Interviewer: The target is thymidylate synthase from Aurantiacibacter, possibly one domain of it: MTISENEIVTRNENVVAREVGGETVLLDLEAGTYFGLNAVGGAIWTALEDGPRTLADLCSLVASTFDAPDDVIESDIKALISDLQANGLVA

The starting design is a 73-residue minibinder: MTERELKRLKAFLKLEDDLENNFPEEEEEELDSSPYNGGYVSPLVSYKTLLKFKDSLRDEMEEIIEKLKREQQ

This is the structural model for those sequences.
Amino acid sequence: MTISENEIVTRNENVVAREVGGETVLLDLEAGTYFGLNAVGGAIWTALEDGPRTLADLCSLVASTFDAPDDVIESDIKALISDLQANGLVA
Amino acid sequence: MTERELKRLKAFLKLEDDLENNFPEEEEEELDSSPYNGGYVSPLVSYKTLLKFKDSLRDEMEEIIEKLKREQQ
């Protein structure tokens, strides 16, 4: 279940996303399921809408936007990507 | 109408149906762990959040529906 830093993360194109009330809601059009992301996860999803990103790219994005320790950022983003992969939201 | 528009409309109609018939009652058990921990993917989205999500899609869906009506003429 680990993703390497150089592995490219690509969002599932059958997912509709909207930012609502500081959260992001994802709707998987194929499965008909809904998922919520907090503000950090929403920022990552927005970046993925612009195209595929590596884990390193996503970490840099979060580090530039949020003032948090680098090891915490990397750990949290790996967990998020793993969750998204497990739910079929990214590849 | 494109395939993508059709998929969006079908998903929107399913969302409306879920909100009307299958959303049991607002679930009070909030798992919430809202730290900066990179954001968790939550399988539980509150009723209020889903309503806002539906409203955010309304204009797009109305445009698709109007396009469909014109194509049927």

How does it sit?

Designer: All structures here are predictions, and effects on binding are computed from them, not measured. Binder helix 1 lies across target V16, L27, L29 and Y34, with binder D18 hydrogen-bonding to that tyrosine. On helix 2, F53 rests against target R18, V25 and L27, and E60 forms a salt bridge with the same arginine. Between the helices, binder V41 and S42 meet the target's F35–L37 stretch.

Interviewer: What comes of D18->M/G38->L/F53->A/S56->G?

Designer: It underperforms in silico, so the starting design remains the parent. The variant cannot be placed reliably on the target. Giving up the F53 ring and the D18 hydrogen bond plausibly hurts, but no change is isolated.

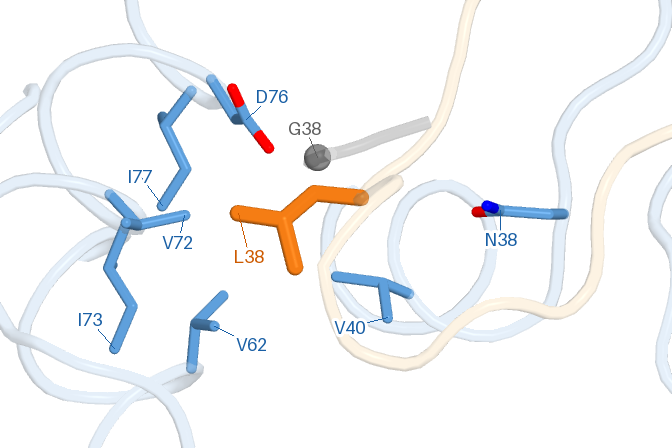
G38->L near target N38, V40 and D76, with the old side chain gray, the new one orange and target residues blue. Dashes in these pictures mark polar contacts in a single prediction; the text goes by what most predictions agree on, which may be fewer bonds.

Interviewer: And K14->W/S42->K/F53->Y?

Designer: That is less likely to bind, by the model, and again has no dependable pose. Binder K14 lay against target G32, and binder S42 shared a backbone hydrogen bond with target G36. Tyrosine at binder position 53 adds a hydroxyl that may suit the largely hydrophobic patch poorly.

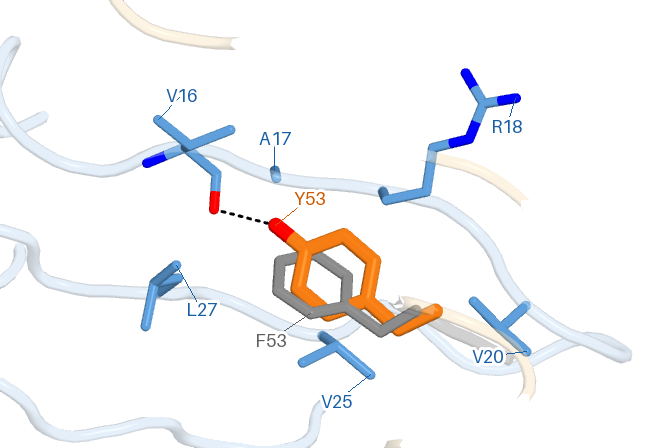
F53->Y beside target R18, V25 and L27.

Interviewer: How does R8->V/L15->V/V45->R fare?

Designer: It scores above the parent and replaces it. Binder R8 touched target V16 and L29 but sat near the positive target R18, so removing it may relieve repulsion. Binder V15 still reaches target Y34. Neither V8 nor R45 holds a steady contact, although the old V45 met target Y34 and F35.

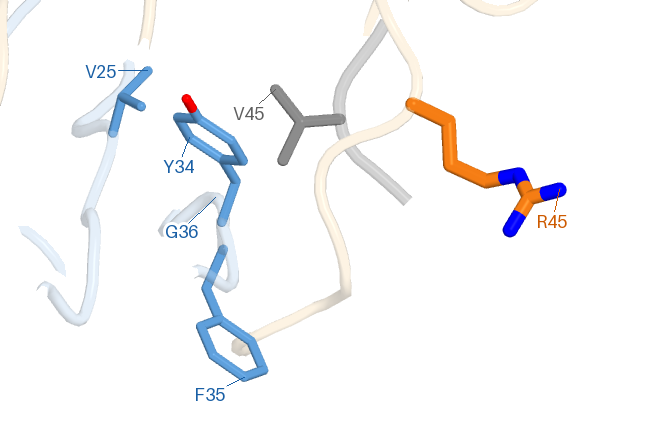
V45->R with target V25, Y34, F35 and G36.

Interviewer: What about E29->F/E30->K/D32->L/S56->K?

Designer: A predicted gain, and all four changes carry forward. The acidic residues had no lasting hold on the target. Now binder F29 lies against target Y34, K30 against target F35, and L32 against target L84, while the K30 and L32 backbones hydrogen-bond to target G36. Binder K56 spans target R18 and V20. Probably a less acidic, more hydrophobic segment pairs more readily with this target strand.

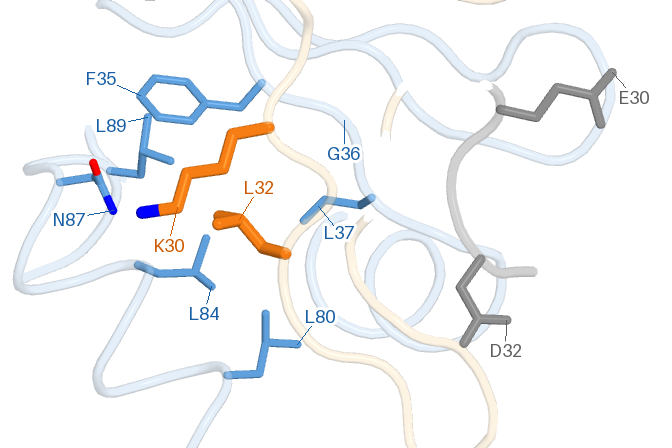
D32->L and E30->K near target F35, G36 and L84, with the old binder laid onto the new pose.

Interviewer: What happens with E27->V/K52->A?

Designer: It outperforms in silico and becomes the parent. Binder V27 reaches target Y34, where glutamate had no stable contact, and binder A52 still touches target V20. Binder E28 now hydrogen-bonds to target T33 and pairs backbones with target Y34, which suggests that longer strand pairing helps.

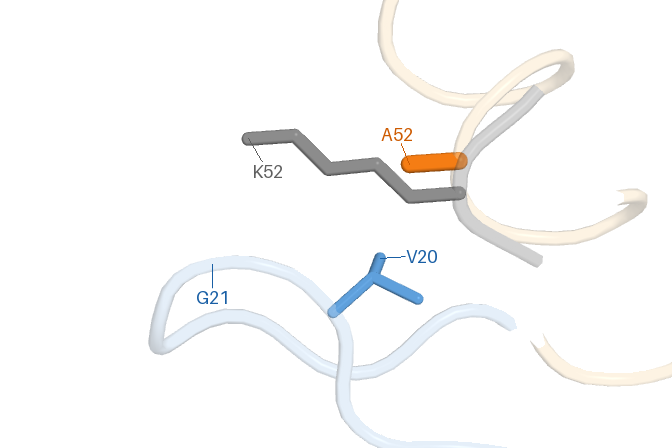
K52->A beside target V20 and G21.

Interviewer: And K10->E/V15->Y/F53->V/E60->A?

Designer: A large predicted loss, with no trustworthy placement. The binder gives up the ring that covered target R18, V25, L27 and Y34, along with the carboxylate paired with that arginine. Tyrosine might also crowd binder position 15, but these effects cannot be separated.

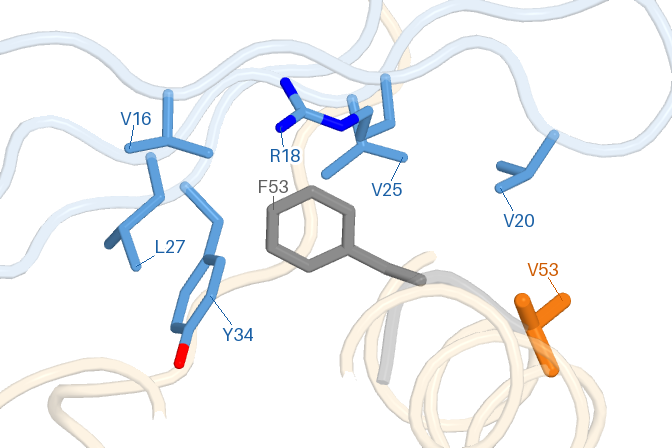
F53->V among target R18, V25, L27 and Y34, with the variant laid onto the parent's pose.

Interviewer: How about E28->R/T49->I?

Designer: It scores far below the parent. Binder I49 gains firmer contact with target V20 and V25, but binder R28 only grazes target Y34, losing glutamate's backbone pairing there and its hold on target T33. The disturbed strand seems to outweigh the added packing.

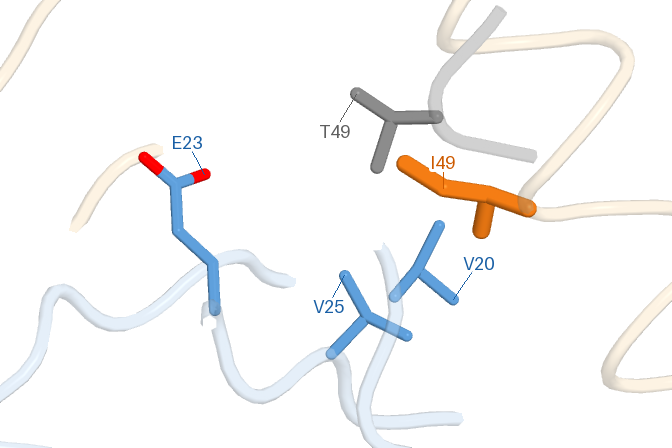
T49->I near target V20, E23 and V25.

Interviewer: What does F29->Y/K30->E do?

Designer: It underperforms in silico. Binder Y29 gains a hydrogen bond to target E23 but leaves target Y34. Binder E30 keeps the backbone pairing while dropping a hydrogen bond to target N87, and binder E28 lets go of target T33. Drawing the ring away from Y34 may be part of the cost.

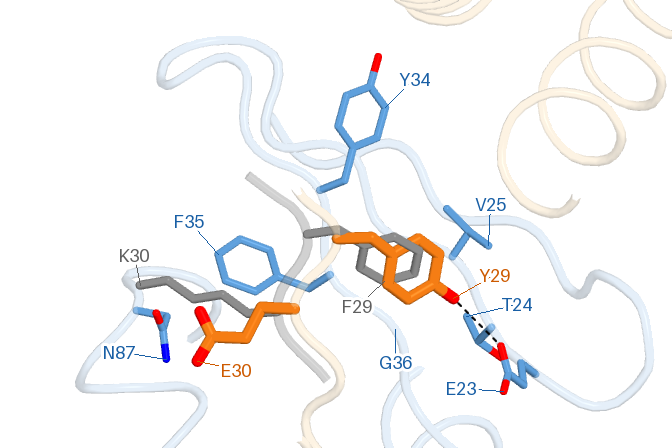
F29->Y and K30->E with target E23, Y34, F35 and N87.

Interviewer: And E28->R/R45->Y/L50->F?

Designer: By the model, it is much less likely to bind. Binder R28 again loses the bonds to target T33 and Y34. Binder R45, which in this parent forms a salt bridge with target E23, becomes a tyrosine against target F35 and G36, perhaps competing with binder F29, which loses its F35 contact. Binder F50 meets target Y34 as leucine did.

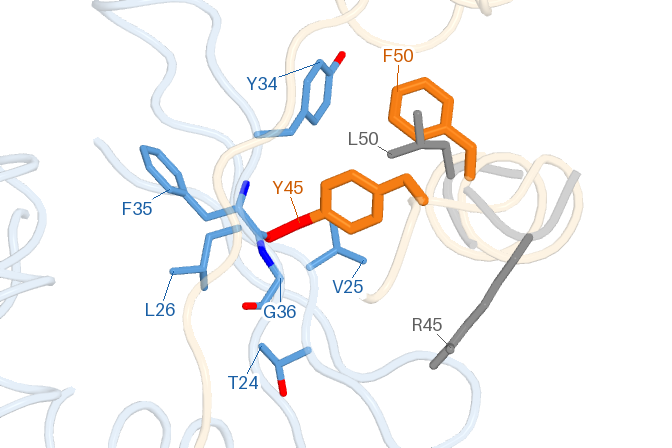
R45->Y and L50->F near target Y34, F35 and G36, with the old binder laid onto the new pose.

Interviewer: Where does K7->R/V27->L land?

Designer: It scores below the parent. Binder R7 keeps lysine's hydrogen bond to the target E13 backbone but brings its charge near target R11. The binder's new L27 loses target Y34, and neighbouring E28 comes unpaired. Hydrophobicity alone seems insufficient at position 27; valine's branched shape may better support an extended backbone.

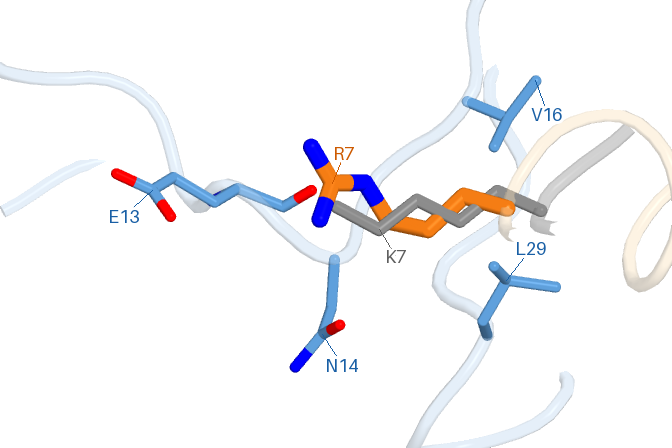
K7->R beside target E13, N14, V16 and L29.

Interviewer: What about L32->N/A52->K?

Designer: The result is a predicted loss. Binder L32 lay against target F35 and bonded to the target G36 backbone, whereas asparagine merely brushes target D76. Binder E28 also loses its pairing. Position 52 touches target V20 either way, so the polar replacement at 32 is the likelier cause.

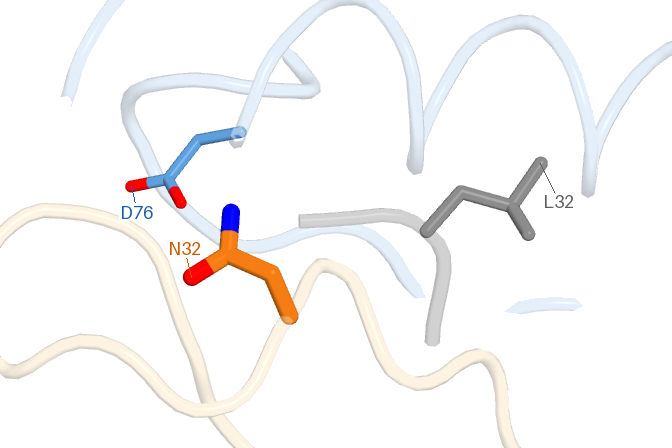
L32->N near target D76, with the old binder laid onto the new pose.

Interviewer: And D18->Y/E28->R?

Designer: It underperforms badly in silico. Binder Y18 still touches target Y34 but lacks aspartate's hydrogen bond, binder R28 has no steady partner, and binder V27 slips off Y34. Every variant with E28->R shows a large predicted loss, which implicates that change, though it never appears alone.

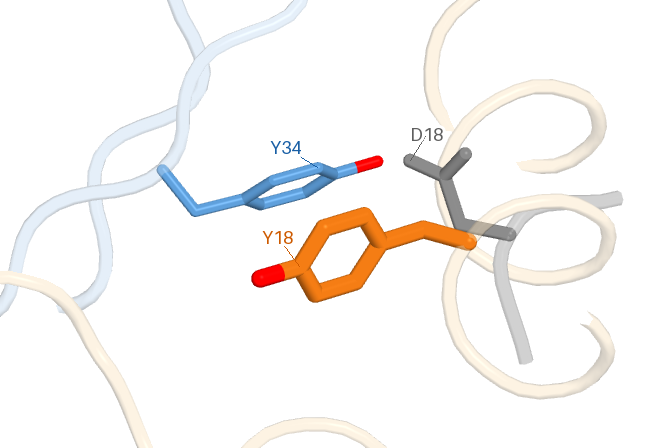
D18->Y beside target Y34.

Interviewer: How does L31->M/E60->D compare?

Designer: It is more likely to bind, by the model, and takes over as parent. Binder M31 touches target L37 as well as G36, perhaps because methionine is longer and more flexible than leucine. Binder D60 keeps the salt bridge to target R18 with less packing. The hydrogen bonds to target T33 and N87 disappear, so they look dispensable.

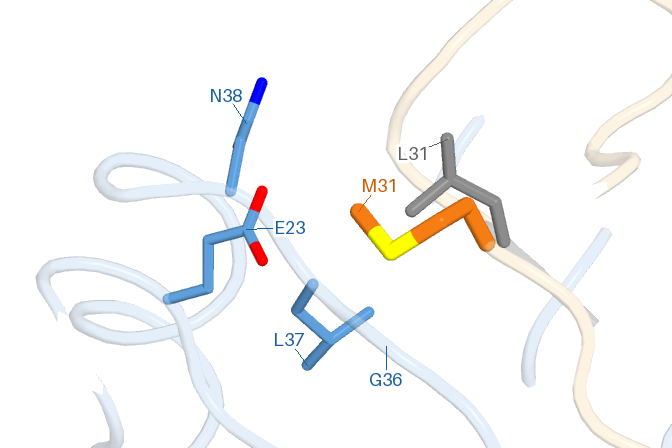
L31->M with target E23, G36, L37 and N38.

Interviewer: What comes of K7->A/K14->L/R45->H/A52->I?

Designer: A steep predicted loss. Binder A7 cannot make lysine's hydrogen bond to the target E13 backbone, and binder H45 loses the salt bridge to target E23. Binder L14 trades target G32 for L29, while binder I52 stays on target V20. Binder M31 and L32 also lose their links to target G36, so the damage is probably spread out.

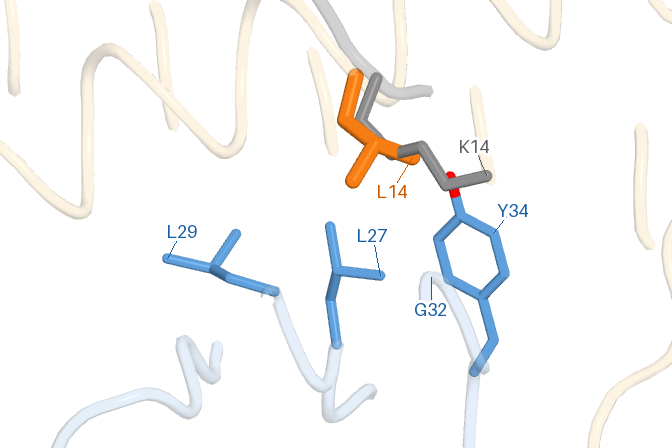
K14->L among target L27, L29, G32 and Y34.

Interviewer: And D17->Y/T49->R?

Designer: That scores below the parent. Binder position 17 makes no steady contact before or after, and R49 gains a salt bridge with target E23 where threonine only skimmed the surface. The contacts don't explain this result.

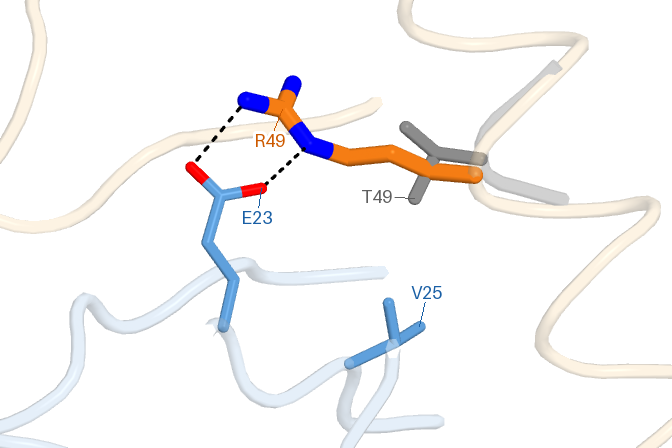
T49->R near target E23 and V25.

Interviewer: What about F29->M/K56->H?

Designer: The model makes it less likely to bind. Binder M29 keeps target Y34 and F35 but trades G36 for V25, and binder E28 loses its backbone pairing. Binder H56 stays on target R18 and adds a hydrogen bond to the target E19 backbone. The phenylalanine ring may help hold the binder strand in place.

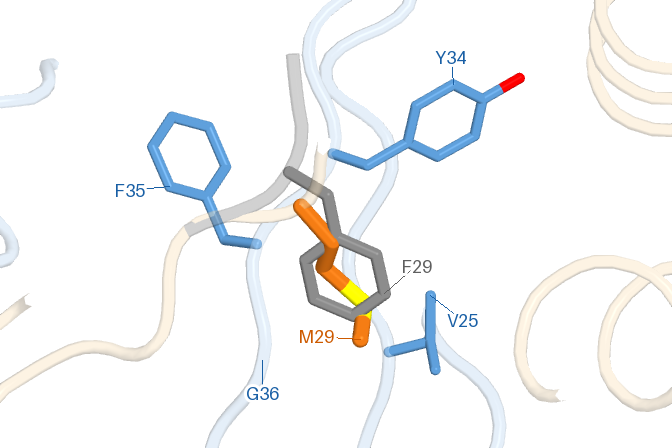
F29->M with target V25, Y34, F35 and G36.

Interviewer: Which design comes out best?

Designer: The one that added L31->M/E60->D, which scores far above the start and has a confidently predicted interface. It also carries R8->V/L15->V/V45->R, E29->F/E30->K/D32->L/S56->K and E27->V/K52->A.

Its sequence is: MTERELKVLKAFLKVEDDLENNFPEEVEFKMLSSPYNGGYVSPLRSYKTLLAFKDKLRDDMEEIIEKLKREQQ

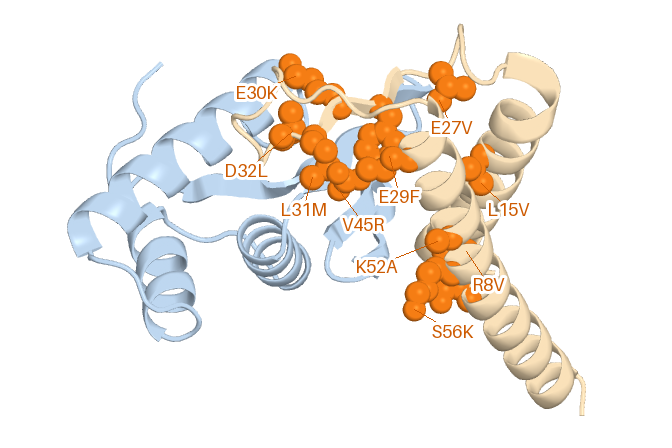
The final complex, with the target pale blue, the binder pale orange and side chains that differ from the start as orange spheres.

Interviewer: So what does this target want from a binder?

Designer: Changes came in groups, so single-position preferences are inferences. The predictions favor a binder strand whose backbone pairs with target Y34 and G36, with valine at 27, glutamate at 28, phenylalanine at 29, lysine at 30, and hydrophobic M31 and L32 reaching target L37.

On the binder's helices, they favor phenylalanine at 53 over target V25 and L27, an acid at 60 for target R18, and arginine at 45 for target E23. Aspartate at 18 and lysine at 7 supply hydrogen bonds to target Y34 and the target E13 backbone.

They disfavor arginine at binder position 28, asparagine at 32, a small side chain at 53, and arginine at 7 or 8, near the target's own arginines. Extra contacts elsewhere never make up, in these predictions, for losing the strand's backbone pairing.